User: The target is small ribosomal subunit protein bS16 from Gemmatimonas aurantiaca.

Target sequence: MAVKIRLRREGRKKTPMYRIVVADSKAPRDGRFIEILGQYQPRGGENAIALKADRVNHWLNVGALPTDTVRSLLRRAGILKARHEARLAAKLQAAAVALPSGEA

Starting minibinder: SKEIEKKFKKLAKKTAKEVLKKYPKRFAKNKKKRSALEGFAFDLLNIYDNYDETDDEKLLDRQFDKLVKKYSKVFSPKEMLIILKRAFKNAD

The two are predicted to dock like this:
């Protein structure tokens, strides 16, 4: 029923790595998944998070629920901020289109 | 917090300077728009801070609608969009 975005463990004990995946909420954490959205390397510094932004946005748009950990990663990667900017910009763009063409 | 407010005041000043430099005819020639730029940018940055703390999209929308109404006599929607994009880029 519910679709979630969660971490799937893939790295070694000393070099942890996770895939960020879309999965049915009833699926086991390390079981089958629908799509890979990126990866998270906790020891990767500024490059710890790699995300397919268009695919992340698609699944969020259709109602997929990120876990608290994934939500924090999306926020760190700027995904959530960009979505808010886009939504607010769309509201202003729609209002701007309603104005006469002569506005400079 | 006072630390975040100080940060946003600096970012708002930066945003205002950049917008005035890039669009001098649109913003710098109009004293009302020129004087309101920093305040509008500051208010936009505060909306972002509230979202990061609550993740409440309805709250963000209500705050944004109030802000748009507050500045509607000064800025057109197109001008608000210009300022919004610059302010959010600077907050990255």
């Amino acid at each position: 029923m519910a679709v979630k975005i969660r971490l799937r463990r893939e790295g070694r004990k000393k070099t942890p790595m996770y895939r960020i995946v879309v999965a049915d909420s009833k699926a086991p954490r390390d079981g089958r998944f629908i799509e890979i959205l990126g990866q998270y390397q906790p020891r990767g510094g500024e490059n710890a998070i790699a995300l397919k932004a268009d695919r992340v946005n698609h699944w969020l748009n259709v109602g997929a629920l990120p876990t608290d950990t994934v939500r924090s990663l999306l926020r760190r990667a700027g995904i959530l901020k960009a979505r808010h900017e886009a939504r607010l910009a769309a509201k202003l763009q729609a209002a701007a289109v309603a104005l006469p063409s002569g506005e400079a | 917090s006072k630390e975040i407010e100080k940060k946003f005041k600096k970012l708002a000043k930066k945003t205002a300077k950049e917008v005035l430099k890039k669009y001098p005819k649109r913003f710098a020639k109009n004293k009302k728009k020129r004087s309101a730029l920093e305040g509008f940018a500051f208010d936009l940055l505060n909306i972002y801070d509230n979202y990061d703390e609550t993740d409440d999209e309805k709250l963000l929308d209500r705050q944004f609608d109030k802000l748009v109404k507050k500045y509607s006599k000064v800025f057109s929607p197109k001008e608000m969009l210009i300022i919004l994009k610059r302010a959010f880029k600077n907050a990255d």

All structures and binding outcomes here are computed, not measured.

What does R26K+K85A do to the binder?

Reply: It ranks about level with the start, which remains the reference for comparison. In binder helix 2, R26 grazes target A104, and lysine loses that touch. Position 85, in helix 5, has no lasting contact as lysine or alanine.

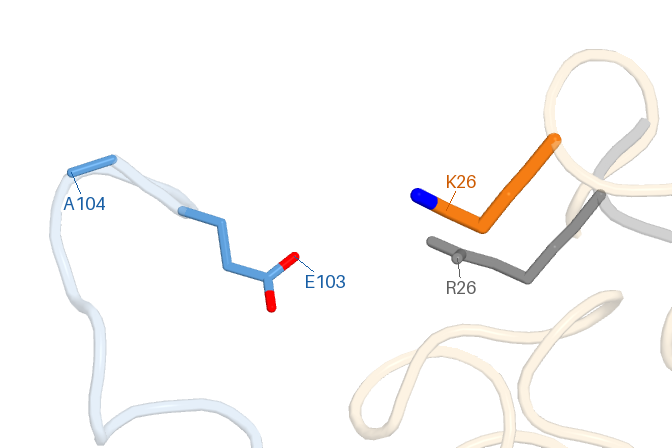
R26K near target E103 and A104, with the old side chain gray, the new one orange and target residues blue. Only one of the repeated predictions is pictured each time, with dashes for its possible hydrogen bonds; some don't hold up in repeat predictions, and the text doesn't count them.

User: And S76Y+K78L?

Reply: Predicted affinity is essentially unchanged. Neither serine nor tyrosine at loop position 76 engages the target, and L78 in helix 5 only brushes target A96, as lysine does.

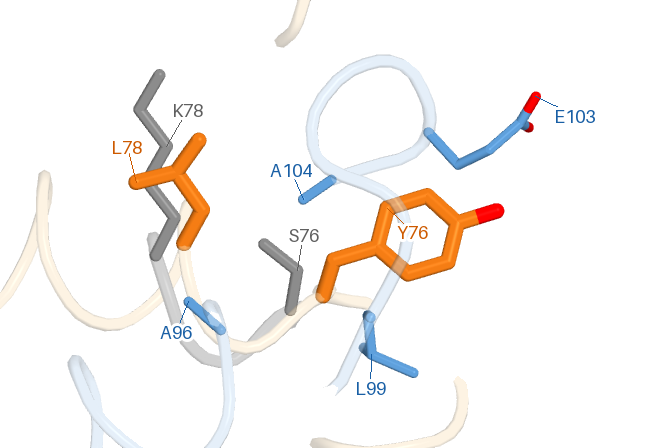
S76Y+K78L near target A96, L99, E103 and A104.

User: What about E57D+M80I?

Reply: This mutant ranks worse. In the reference, E57 in helix 4 rests against target H84, and M80 in helix 5 against target L92. Shorter side chains might reach these poorly, but the mutant's placement is too uncertain to tell.

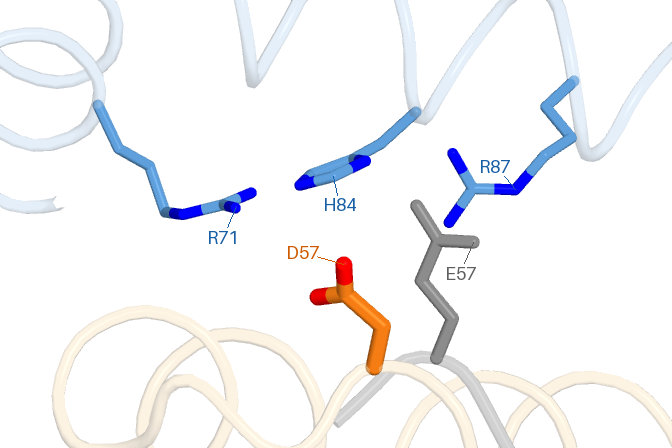
E57D near target R71, H84 and R87.

User: How does Y48F+K85Q compare?

Reply: Predicted binding is similar. In helix 3, F48 keeps tyrosine's contacts with target K81 and E85 and adds H84, suggesting the hydroxyl is dispensable. Binder Q85 finds no stable partner.

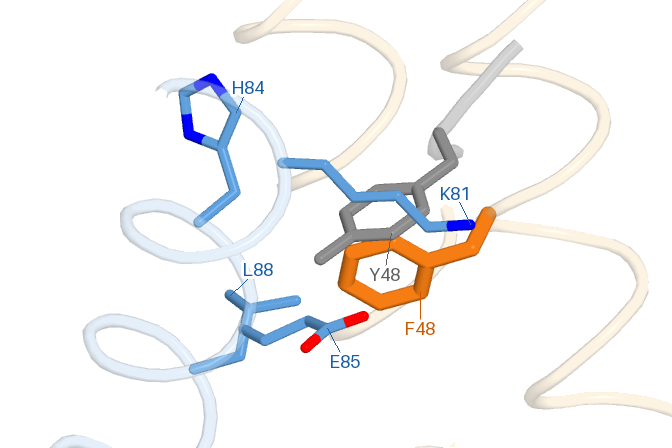
Y48F beside target K81, H84, E85 and L88.

User: What happens with R26D+F88S?

Reply: The ranking hardly moves. Binder D26 loses the faint touch on target A104. In helix 5, S88 gives up the ring's packing against target L88 but hydrogen-bonds to E85, which may compensate.

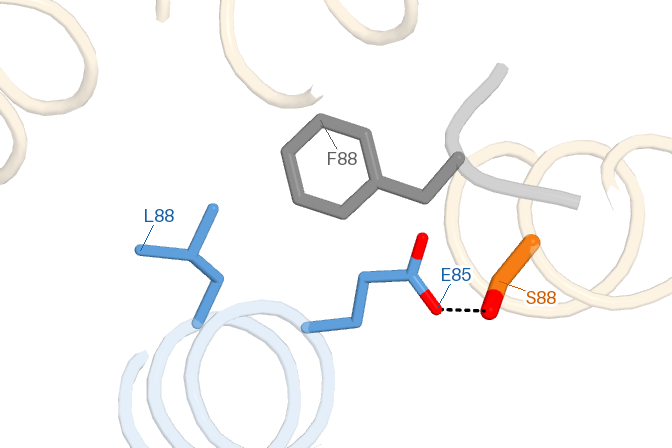
F88S beside target E85 and L88.

User: And Y51M+L81M?

Reply: It is comparable by the score. M51 in helix 3 retains target H84 and adds K81, while M81 in helix 5 retains target A89 and L92 and adds Q93. The flexible chains reach more neighbors without a predicted benefit.

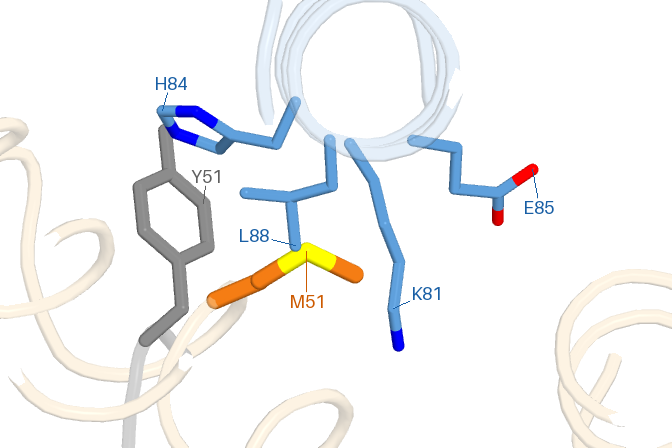
Y51M near target K81, H84, E85 and L88, with the old binder overlaid on the new pose.

User: What does F88Y+A91F do?

Reply: It leaves predicted affinity about the same. Binder Y88 stays against target E85 and trades L88 for H84, perhaps an even exchange. Farther along helix 5, position 91 remains unengaged.

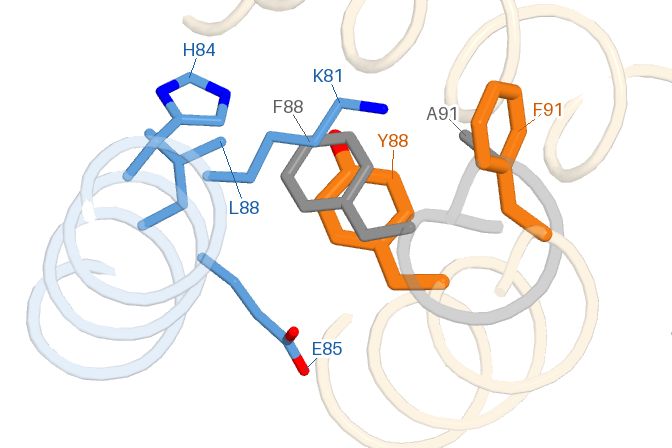
F88Y+A91F near target K81, H84, E85 and L88.

User: How about L60F+D65I?

Reply: Predicted binding is weaker. In the reference's helix 4, L60 lies against target H84 and D65 forms a salt bridge with target K91. Phenylalanine may crowd the histidine, and isoleucine cannot pair with a charge, but there is no reliable pose to confirm either cause.

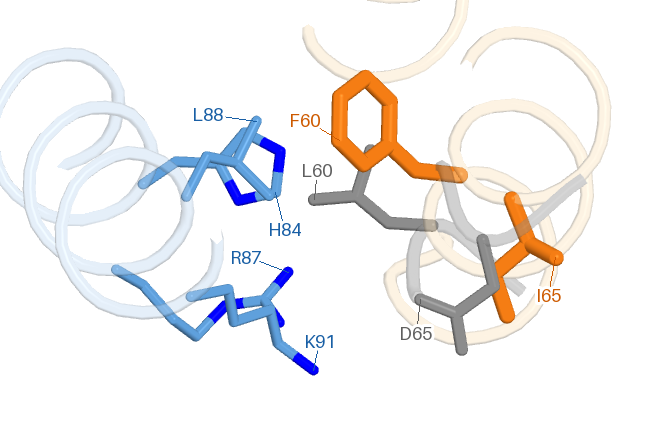
L60F+D65I near target H84, R87, L88 and K91.

User: And L60A+F88M?

Reply: This ranks far better and becomes the reference, carrying both edits forward. Binder A60 only skims target H84 and R87. M88 loses the ring's contact with target L88 but lies along K81, H84 and E85, with a backbone hydrogen bond to K81. Binder Y48 also gains target H84. Less bulk and more flexibility may let the helices settle around that histidine, though neither edit is tested alone.

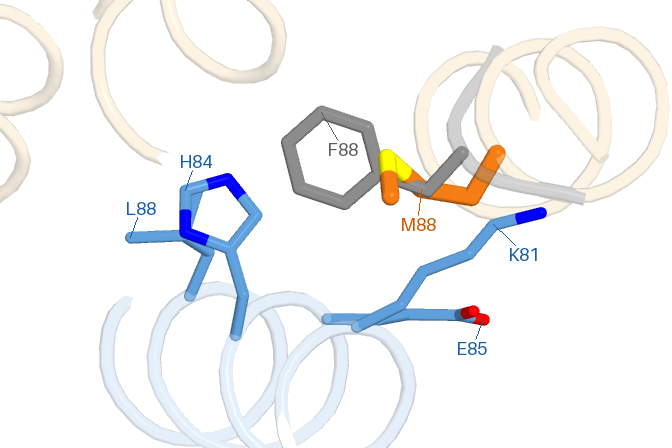
F88M beside target K81, H84, E85 and L88.

User: What comes of Y48I+D55E?

Reply: Predicted affinity is much lower. Binder I48 touches target E85 instead of K81 and H84. In the loop, D55 forms salt bridges with target R71 and R75, whereas the longer E55 holds only R75. Binder E57 also loses its bridge to target R87. Lost ring packing, lost charge pairs or both could be responsible.

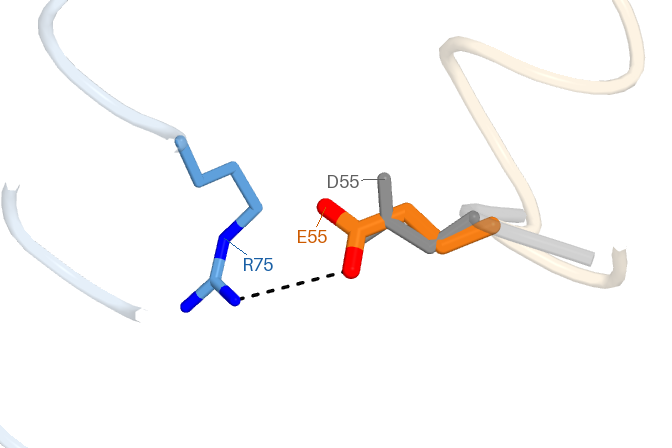
D55E beside target R75, with the old binder overlaid on the new pose.

User: What about F64L+L84E?

Reply: It is predicted to destabilize the complex. F64 in helix 4 covers target L88, K91 and L92, while leucine meets only R87. In helix 5, L84 sits against target L88 and A89, while glutamate meets E85 and L88. The pose shifts, plausibly because this largely nonpolar patch loses a ring and receives a charge.

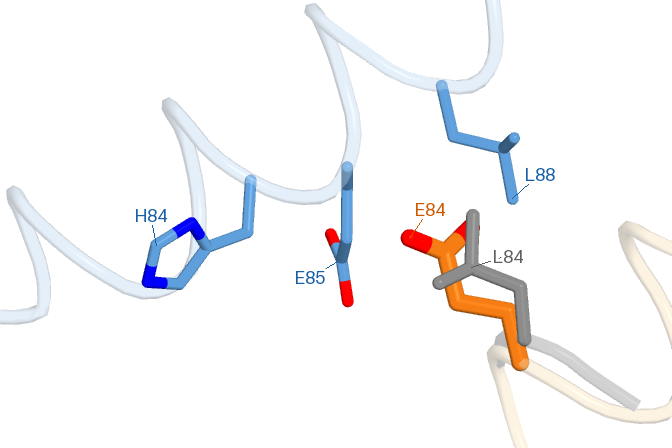
L84E near target H84, E85 and L88, with the old binder overlaid on the new pose.

User: And P77V+M88N?

Reply: The mutant is far inferior by the score. In helix 5, V77 keeps proline's contacts with target A95 and A96 and adds L92. The short, polar N88 retains only target E85, losing H84 and K81 along with the backbone hydrogen bond. That looks costly, although replacing proline may also matter.

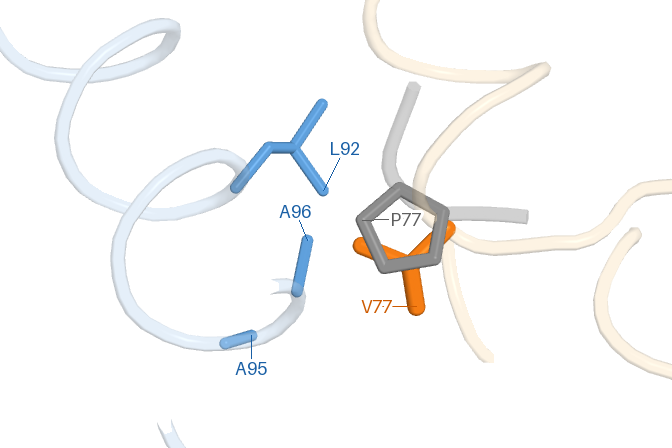
P77V beside target L92, A95 and A96.

User: How does M80I+M88F fare?

Reply: It ranks far worse. Binder I80 still meets target L92. F88 keeps the backbone hydrogen bond to target K81 but stops packing against it, and binder L84 loses target A89. These modest changes do not fully explain the drop.

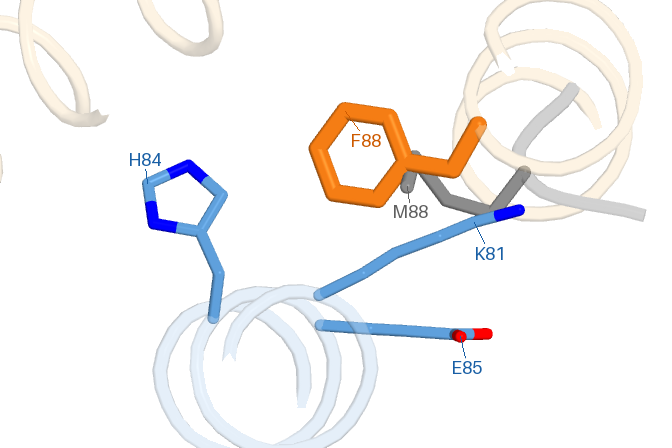
M88F beside target K81, H84 and E85.

User: What does Y51L+D92N do?

Reply: Predicted binding is much weaker. Binder L51 still contacts target H84, and the terminal residue 92 barely reaches the target in either form. The cost may be indirect, since binder M88 loses its packing and hydrogen bond with target K81, and binder D61 loses target K91.

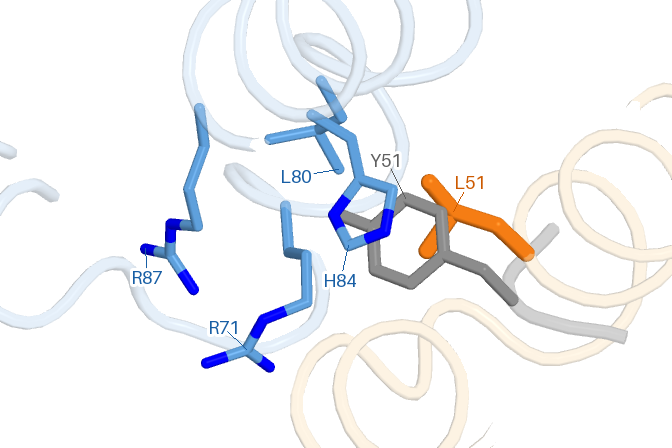
Y51L near target R71, L80, H84 and R87.

User: And D52L+K69L?

Reply: It ranks about the same, so the reference stands. In helix 3, L52 replaces a salt bridge to target R75 with a backbone hydrogen bond and packing against R75 and L80. Binder D55 also loses its bridge to R75, so gains and losses may cancel. Position 69 in helix 4 makes no lasting contact.

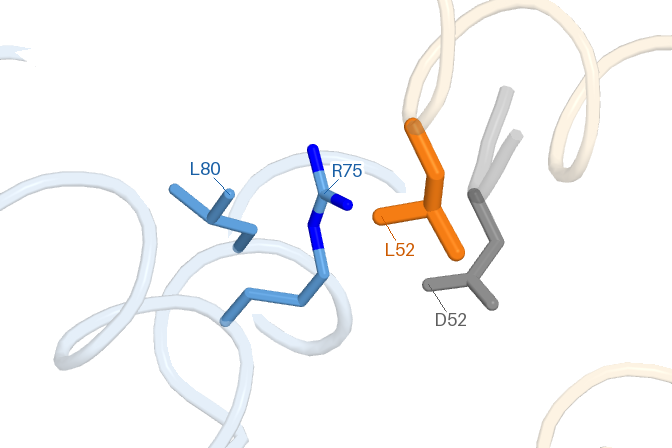
D52L beside target R75 and L80.

User: What happens with Y48Q+P77L?

Reply: Predicted affinity is far lower. Binder L77 preserves the contacts with target A95 and A96. Q48 hydrogen-bonds to target H84 but loses K81, and binder M88 loses both. The aromatic ring may help organize this patch, though the paired edit leaves that uncertain.

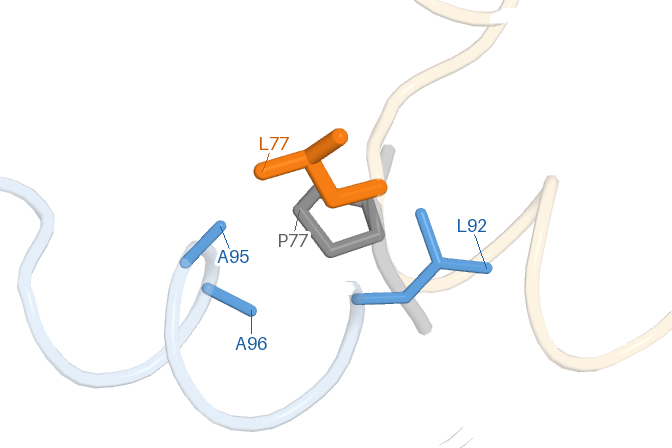
P77L beside target L92, A95 and A96.

User: How about D52S+K85T?

Reply: Predicted binding holds steady. Binder S52 exchanges the salt bridge to target R75 for a backbone hydrogen bond, again suggesting that position 52 needs no charge. Binder T85, like lysine, only grazes target E85.

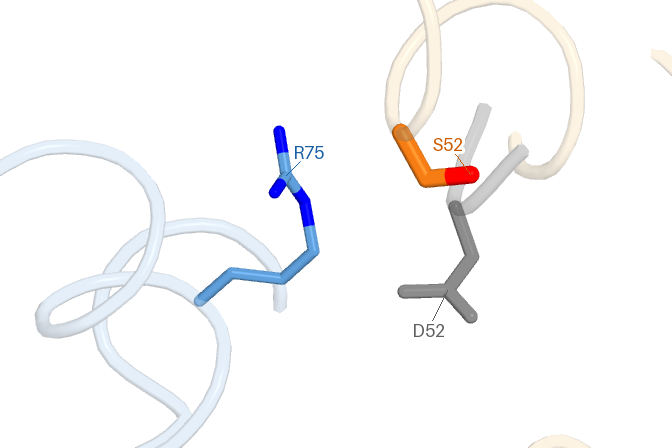
D52S beside target R75.

User: And D52L+D55G?

Reply: This mutant ranks better, and both edits enter the reference. Binder L52 nestles against target R75 and L80, while G55 gives up both arginine salt bridges. Binder E53 takes over, with a salt bridge to target R75 and a backbone hydrogen bond to R71, and binder Y51 hydrogen-bonds to the backbone of target L80. Since D52L is neutral alongside K69L, glycine may supply the loop freedom this arrangement needs.

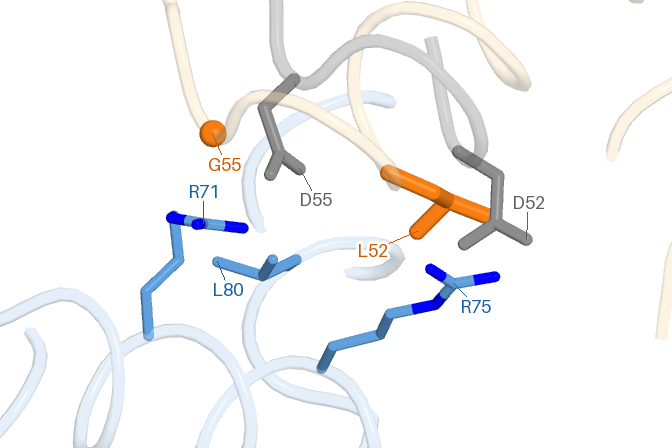
D52L+D55G near target R71, R75 and L80.

User: Which design is best overall?

Reply: The one carrying D52L+D55G+L60A+F88M, which ranks far better than the start and has a confidently predicted interface.

Its sequence: SKEIEKKFKKLAKKTAKEVLKKYPKRFAKNKKKRSALEGFAFDLLNIYDNYLETGDEKLADRQFDKLVKKYSKVFSPKEMLIILKRAMKNAD

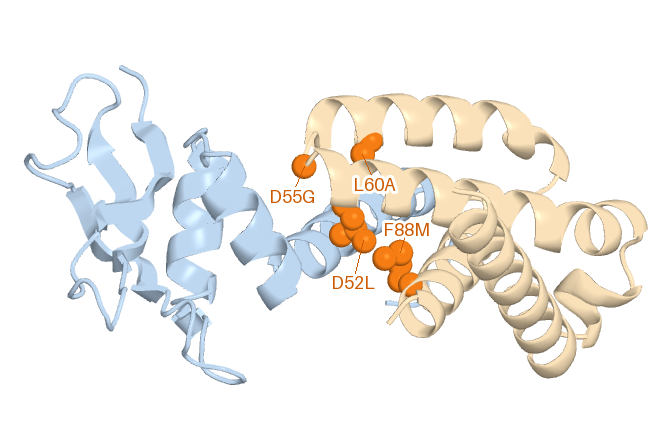
The final complex, with the target pale blue, the binder pale orange and side chains that differ from the start as orange spheres.

User: What does this target want from a binder?

Reply: The predictions favor nonpolar packing along the target's helical surface, bordered by acidic residues. Binder F64, M80, L81 and L84 cover the patch around target L88, A89 and L92, with P77 against A95 and A96. Around target K81 and H84, they favor aromatic residues at binder 48 and 51, and flexible M88 combined with small A60. Binder L52, paired with G55, covers target R75 and L80. For charge pairing, binder E53 meets target R75, E57 meets R83 and R87, D61 meets R87, D65 meets K91 and D92 meets K81.

The predictions disfavor mutants that remove the ring at binder 48 or 64, put a charge at 84, enlarge 60 while removing the acid at 65, replace P77 or carry M80I. Once A60 and M88 are present, mutants replacing Y51 or M88 also rank far worse, although both positions tolerate changes in the starting design. Each of these warnings rests on paired edits, so the blame on any single residue is an inference.